# Reading an antibody interface, one mutation at a time

We start with an antibody Fv, modelled with its binding loops resting across the strands and adjoining loops of a bacterial translation elongation factor-like protein. All structures and changes in binding here come from computation, and none has been confirmed by measurement.

Our target: MAQKTLGQVTHYYDHVGVAVIKLSKGASLKKGDKVQIKGHTTDFSQNVGSLQVDHKDVESVKASDDFGMKVDQKVREGDQILTAA

Our starting design: VH: QITLKESGPTLVKPTQTLTLTCTFSGFSLTTGLRVVSWIRQPPGKALEWLASILSDGDKLNNPSLKSRLTVTKDTSKNQVVLTMTNMDPVDTATYYCARMLMIRFIFAGFGVWGQGTLVTVSS VL: DIQMTQSPSSLSTSVGDRVTITCRASQGIYSDLAWYQQKPGKAPKLLIYAASFLHSGVASRFSGSGSGTDFTFTISSLQPEDVATYFCQQLWSRPTTFGQGTKLEIK

Folding the sequences together gives this model.
Amino acid sequence: MAQKTLGQVTHYYDHVGVAVIKLSKGASLKKGDKVQIKGHTTDFSQNVGSLQVDHKDVESVKASDDFGMKVDQKVREGDQILTAA
Amino acid sequence: QITLKESGPTLVKPTQTLTLTCTFSGFSLTTGLRVVSWIRQPPGKALEWLASILSDGDKLNNPSLKSRLTVTKDTSKNQVVLTMTNMDPVDTATYYCARMLMIRFIFAGFGVWGQGTLVTVSS
Amino acid sequence: DIQMTQSPSSLSTSVGDRVTITCRASQGIYSDLAWYQQKPGKAPKLLIYAASFLHSGVASRFSGSGSGTDFTFTISSLQPEDVATYFCQQLWSRPTTFGQGTKLEIK
């Protein structure tokens, strides 16, 4: 199965463990999805937990949404979000 | 309207354990990327972040105090509880709970604070 | 830990004057910086977030600029109600840390 690039990390707030992610055009994520986060110093998988858009809890996000995601490990700007293999 | 209020003892003796409760309203700490934090301010000195607890249950402590701090939440009561062991006179401060404000996807800072409670540590 | 160094530590000036306070981070923090106002006996009030954006309900005479390590907070025309201590805070790295504050007084 080929992995798809879903998006990339644009910022990371270490003080709360939250990554800001920009999704690729046409991509989406929902709670419970499993993703891989991968870059030069980063390679791990996690489930998508709580998602928040504009102060509201949502079940899914798409490329038009600005959102943050809690990440299990430290990430860096430019790290890619991939579908899990 | 979001509000937070600190409660607990105002006087403790050295070596005792401090337990403070933050009671909040206007939001829940069950879902989303919500953060409630404890911050203290010794008289006439800078603010110091102590600990945070997130909606997902994750807990973050200031490394300089990590062995002394426990933060927990009771989402059914809209409460966050700070426990700090082995109190010393240098821990005398006003203790605040505060909610992190997220504007769009920016963690903007502490947008809503409790009134604070002065805790004095002396024999 | 990232140290936040404010300058000056205190400032006495006149109503109507322009006030400038600086904050320097010991490491780059992008624009993840907030400015707070604190009056005696009160909790801090958030004024500026992300270095340059006014929080809702904050007067337009307050502004902020900077990125990386060097940040500036400005009051364009000092008003009597602006007497307070002002703090910066970095929100990029754990632990989140605050400046020592600048005490602002009117002559």

HC and LC mark the antibody's heavy and light chains, each numbered sequentially rather than by an antibody convention.

HC Leu33, Phe105 and Phe107 cover a largely nonpolar patch that includes target Val16, Val18, Val20 and Phe67. Around it, HC Arg34 pairs with target Asp57, and HC Asp56 and Asp58 with target Lys70. The LC lies mainly along target His11 to His15. This design is our current lead.

## 1. Phenylalanine in place of HC Leu33

With phenylalanine at this CDR-H1 position, predicted binding is about the same as for the current lead. Leucine touches target Val18, Gln52 and Gly68. The larger ring also reaches Ser50, Leu51 and Met69, but the backbone hydrogen bond to Gln52 goes. Elsewhere, HC Arg104 gains a salt bridge to target Asp54, while some packing against target His15 and Val16 is lost. Gains and losses seem to cancel, and leucine stays.

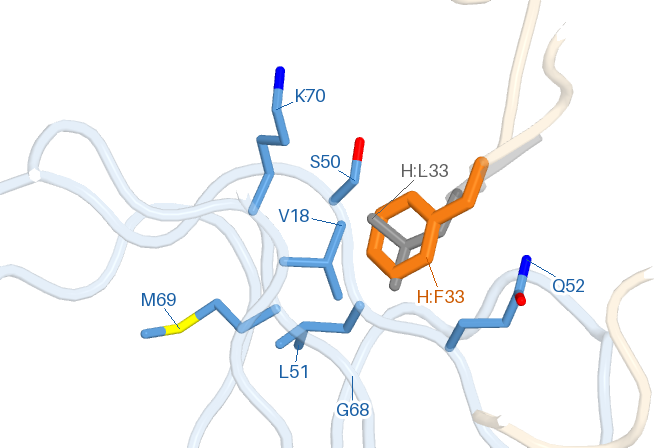
Phenylalanine (orange) in place of HC Leu33 (gray), with target residues including Val18, Gln52 and Gly68 in blue. Dashes in these pictures mark polar contacts in a single prediction; the text follows the consensus of the predictions, so the two can differ.

## 2. Aspartate in place of HC Leu33

Taken alone, the aspartate variant is expected to bind far less tightly than the current lead. It yields no reliable pose, so we reason from leucine's surroundings. Burying a charge beside target Val18 and Gly68 probably strips away water with little in return.

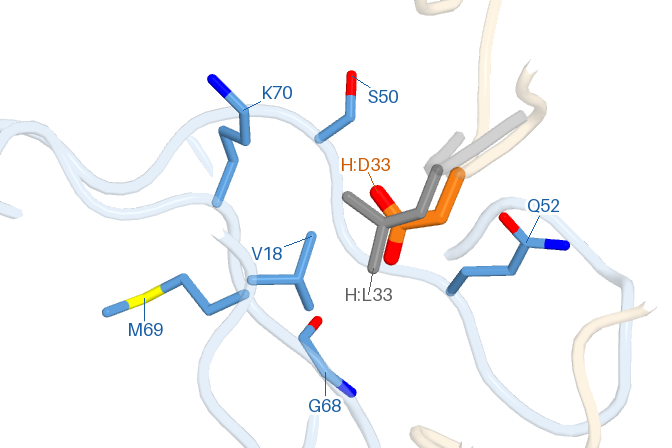
Aspartate in place of HC Leu33, laid onto the earlier pose near target Val18, Gln52 and Gly68.

## 3. Threonine in place of HC Leu33

As for threonine, the antibody ends up binding far worse in the prediction, again without a trustworthy pose. Threonine is neutral, so charge cannot be the whole story. Together, these substitutions suggest that the site needs a sizeable hydrophobic side chain. We keep leucine.

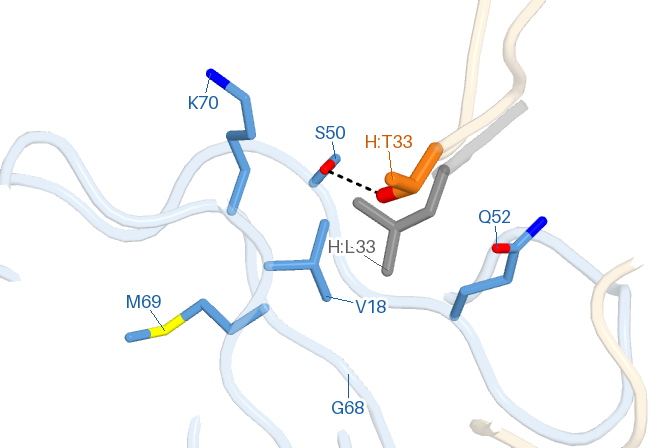
Threonine in place of HC Leu33, near target Val18, Gln52 and Gly68.

## 4. Phenylalanine in place of LC Leu91

Against the current lead, this CDR-L3 mutation is predicted to make a poorer binder. Leucine rests against target His15 and hydrogen-bonds to it through the backbone. A rigid ring may crowd that arrangement, though the variant's placement is too uncertain to tell.

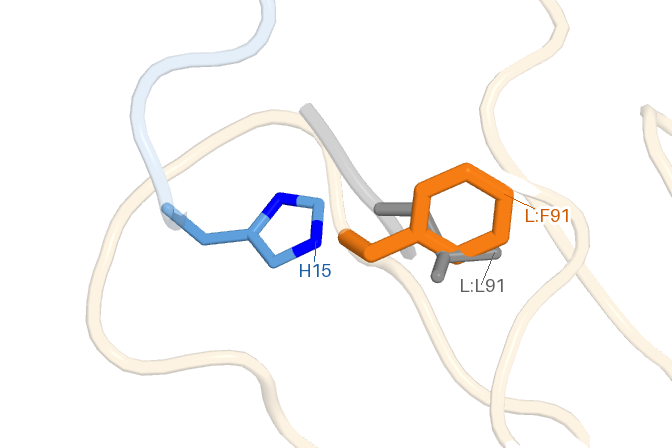
Phenylalanine in place of LC Leu91, beside target His15.

## 5. Proline in place of HC Arg34

The proline variant should bind less tightly than the current lead. Arginine ties CDR-H1 to target Asp57 through a salt bridge. We have no dependable pose for the variant, but proline cannot supply that charge, and its ring may also distort the loop.

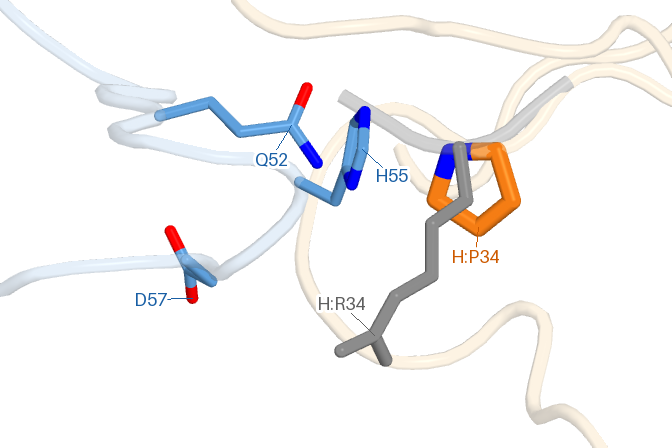
Proline in place of HC Arg34, with target Gln52, His55 and Asp57.

## 6. Aspartate in place of HC Ile106

With aspartate at this CDR-H3 position, predicted binding is far weaker than for the current lead, and no clear pose emerges. Isoleucine only grazes target Tyr13, so direct contact hardly explains the size of the drop. Perhaps it helps shape the loop that presents its neighbours. The starting design still leads.

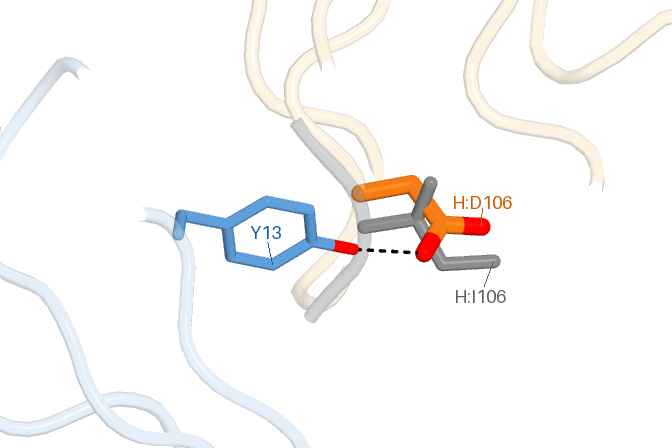
Aspartate in place of HC Ile106, near target Tyr13.

## 7. Alanine in place of HC Phe105

On its own, alanine here is predicted to tighten binding, and this variant becomes the current lead. In CDR-H3, phenylalanine lies against target Val20, Asp66 and Phe67, and alanine's methyl group still reaches Val20 and Phe67. The backbone of HC Phe107 gains a hydrogen bond to target Tyr13, although HC Leu33 loses touch with target Val18 and LC Arg94 loses a hydrogen bond to target Asp14. The smaller side chain plausibly lets the loop settle more comfortably.

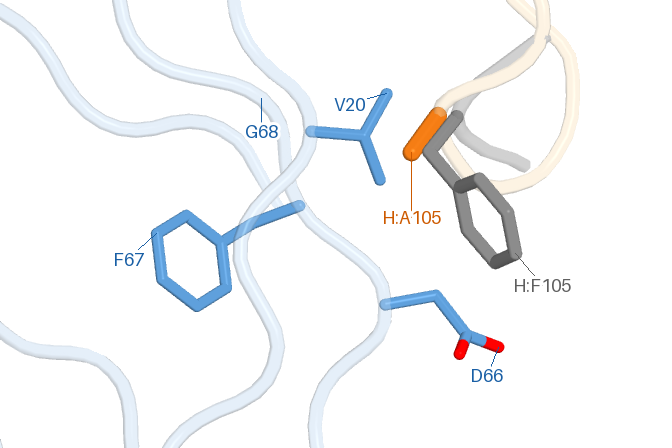
Alanine in place of HC Phe105, with target Val20, Asp66 and Phe67.

## 8. Glutamate in place of HC Phe107

As for glutamate, further along CDR-H3, computed binding ends up far worse. Phenylalanine nestles among target Tyr13, Val16 and Val18. The variant cannot be placed with confidence, but a carboxylate is probably a poor partner for that aromatic and aliphatic surface. Phenylalanine stays.

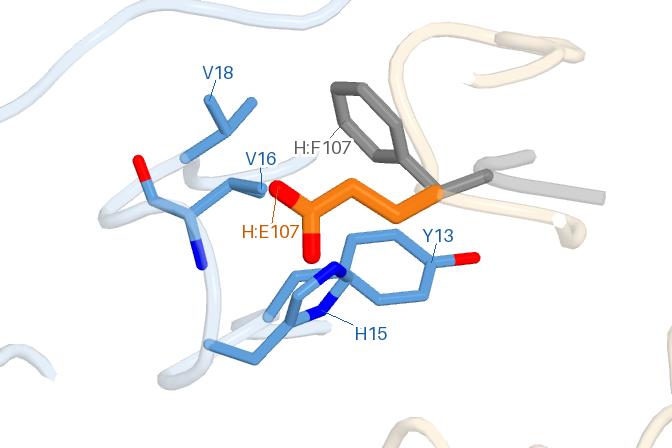
Glutamate in place of HC Phe107, laid onto the earlier pose near target Tyr13, Val16 and Val18.

## 9. Leucine in place of LC Trp92

Against the current lead, this CDR-L3 mutation is predicted to make a better binder, and we carry it forward. The backbone-to-backbone hydrogen bonds with target Asp14 and His15 survive. Tryptophan's hydrogen bond to the backbone of target Tyr12 disappears, as does the one from HC Met102 to target His55. These contacts do not explain the gain, though leucine may simply be easier to accommodate.

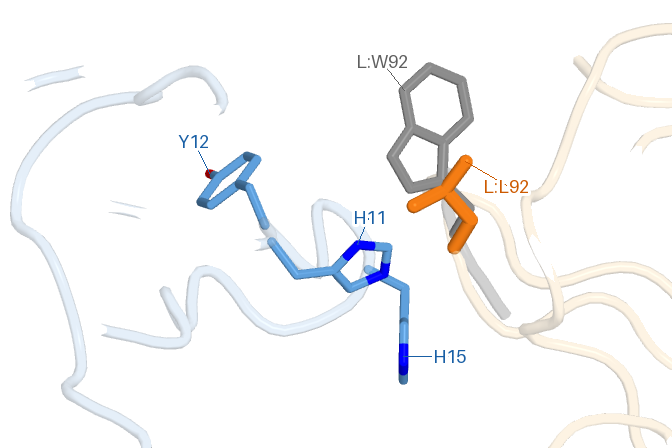
Leucine in place of LC Trp92, with target His11, Tyr12 and His15.

## 10. Valine in place of LC Leu92

The valine variant should bind less tightly than the current lead, so leucine stays. Both make the same backbone bonds to target Asp14 and His15, leaving the difference unexplained by contacts. Smaller size alone does not seem to help, and valine's branching next to the backbone may suit this loop less well.

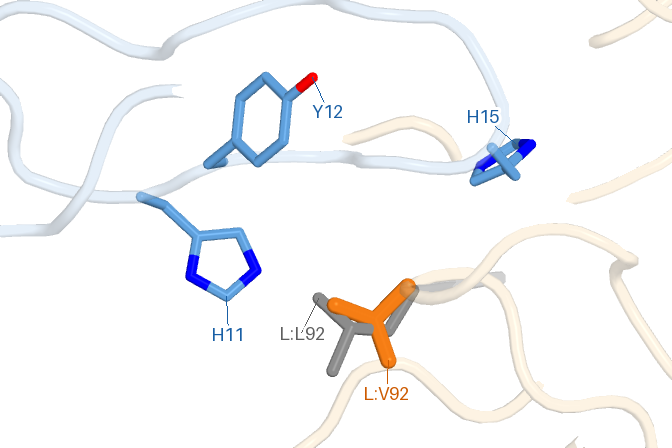
Valine in place of LC Leu92, with target His11, Tyr12 and His15.

## 11. Glutamine in place of HC Gly32

With glutamine in this part of CDR-H1, modelled binding is far weaker than for the current lead. Glycine just brushes target Ser50, Gln52 and Asp57, whereas glutamine presses against Lys56 and Asp57. HC Met102 regains its bond to target His55, but the neighbours suffer. Target Asp57 loses both its hydrogen bond from HC Thr31 and its salt bridge with HC Arg34, and HC Leu33 leaves target Gly68. The added side chain appears to push the loop out of position.

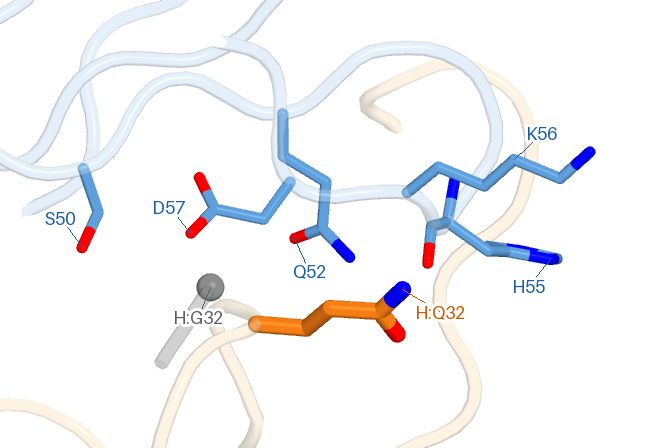
Glutamine in place of HC Gly32, with target Gln52, Lys56 and Asp57.

## 12. Glutamate in place of HC Gly32

Taken alone, the glutamate variant is expected to bind far less tightly than the current lead. It gains and loses the same contacts as glutamine, and the nearby positive charge of target Lys56 brings no rescue. Since neutral and charged side chains behave alike, bulk is the likelier problem. We keep glycine.

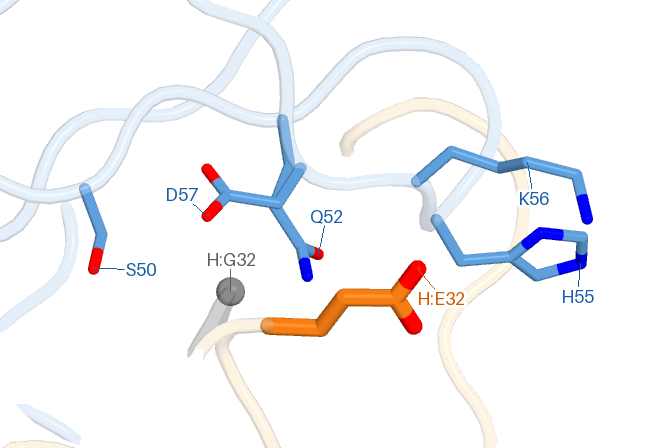
Glutamate in place of HC Gly32, with target Gln52, Lys56 and Asp57.

## 13. Arginine in place of LC Phe53

As for arginine in CDR-L2, the antibody ends up binding better in the prediction, giving us a new current lead. Neither side chain makes a lasting contact with the target, although HC Arg104 now lies against target Asp66. The benefit is presumably indirect, perhaps electrostatic or passed through CDR-H3, and the contacts cannot settle which.

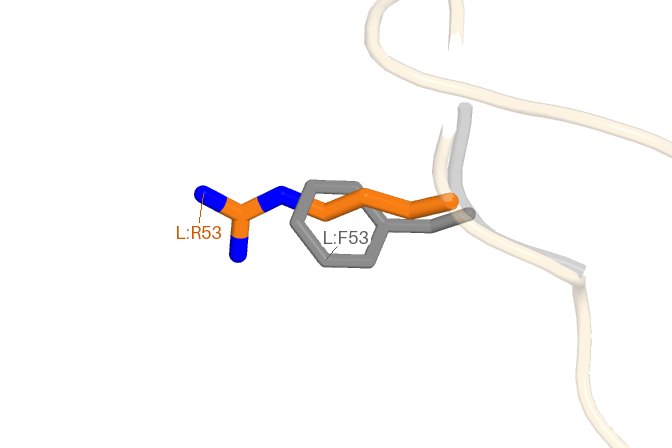
Arginine in place of LC Phe53, with no target residue close enough to draw.

## 14. Histidine in place of LC Leu91

Against the current lead, histidine is predicted to leave us a poorer binder. The backbone hydrogen bond to target His15 holds, but the packing against it goes. HC Met100 picks up target Val16, while HC Met102 lets go of target Gln52. With phenylalanine also disfavored, leucine's aliphatic shape seems to fit here better than a flat ring.

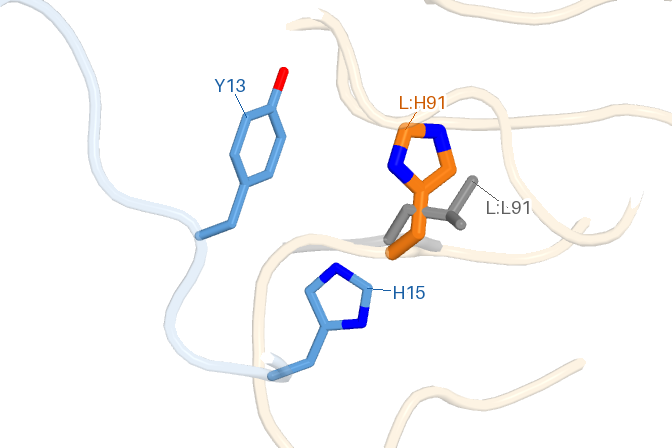
Histidine in place of LC Leu91, with target Tyr13 and His15.

## 15. Aspartate in place of LC Ser93

The aspartate variant should bind about as well as the current lead. In CDR-L3, serine only skims target Asp14 and His15, and aspartate brings a like charge close to Asp14. LC Arg94 gains packing against that same residue, while HC Asp56 loses its salt bridge to target Lys70. Any penalty appears small or offset, and serine stays.

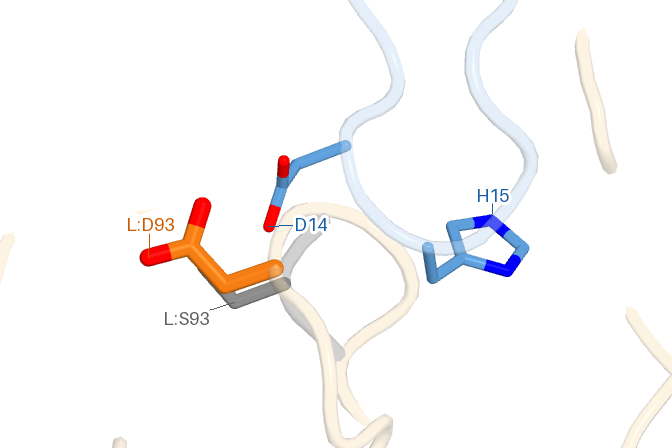
Aspartate in place of LC Ser93, with target Asp14 and His15.

## What this target wants

The best design carries alanine in place of HC Phe105, leucine in place of LC Trp92 and arginine in place of LC Phe53. It is predicted to bind far better than the start, with a confidently modelled interface.

Its sequence: VH: QITLKESGPTLVKPTQTLTLTCTFSGFSLTTGLRVVSWIRQPPGKALEWLASILSDGDKLNNPSLKSRLTVTKDTSKNQVVLTMTNMDPVDTATYYCARMLMIRAIFAGFGVWGQGTLVTVSS VL: DIQMTQSPSSLSTSVGDRVTITCRASQGIYSDLAWYQQKPGKAPKLLIYAASRLHSGVASRFSGSGSGTDFTFTISSLQPEDVATYFCQQLLSRPTTFGQGTKLEIK

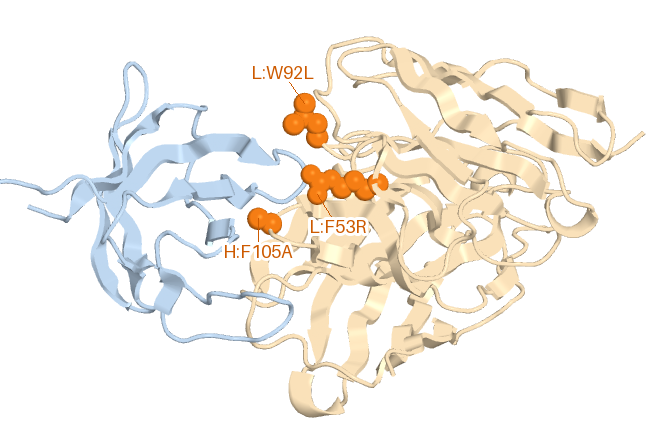
The whole final complex, with the target pale blue, the antibody pale orange and the side chains that differ from the start as orange spheres.

The predictions favor hydrophobic cover for the target's strands: leucine or phenylalanine at HC 33 against target Val18 and Gly68, phenylalanine at HC 107 against target Tyr13, Val16 and Val18, and a small alanine at HC 105 beside target Val20 and Phe67. They also favor keeping HC Ile106, despite its slight contact.

Around that patch, the final model matches charges. HC Arg34 meets target Asp57, HC Asp56 and Asp58 meet target Lys70, and HC Arg104 meets target Asp66, although only the first pairing is probed directly. Along target Asp14 and His15, the predictions favor backbone hydrogen bonds with leucines at LC 91 and 92. Away from direct contact, they prefer arginine to phenylalanine at LC 53.

They argue against acidic or small polar residues at HC 33, acids at HC 106 and 107, proline at HC 34, rings at LC 91, valine at LC 92 and bulk in place of HC Gly32. On this surface, a larger side chain offers no predicted advantage merely because it touches more of the target.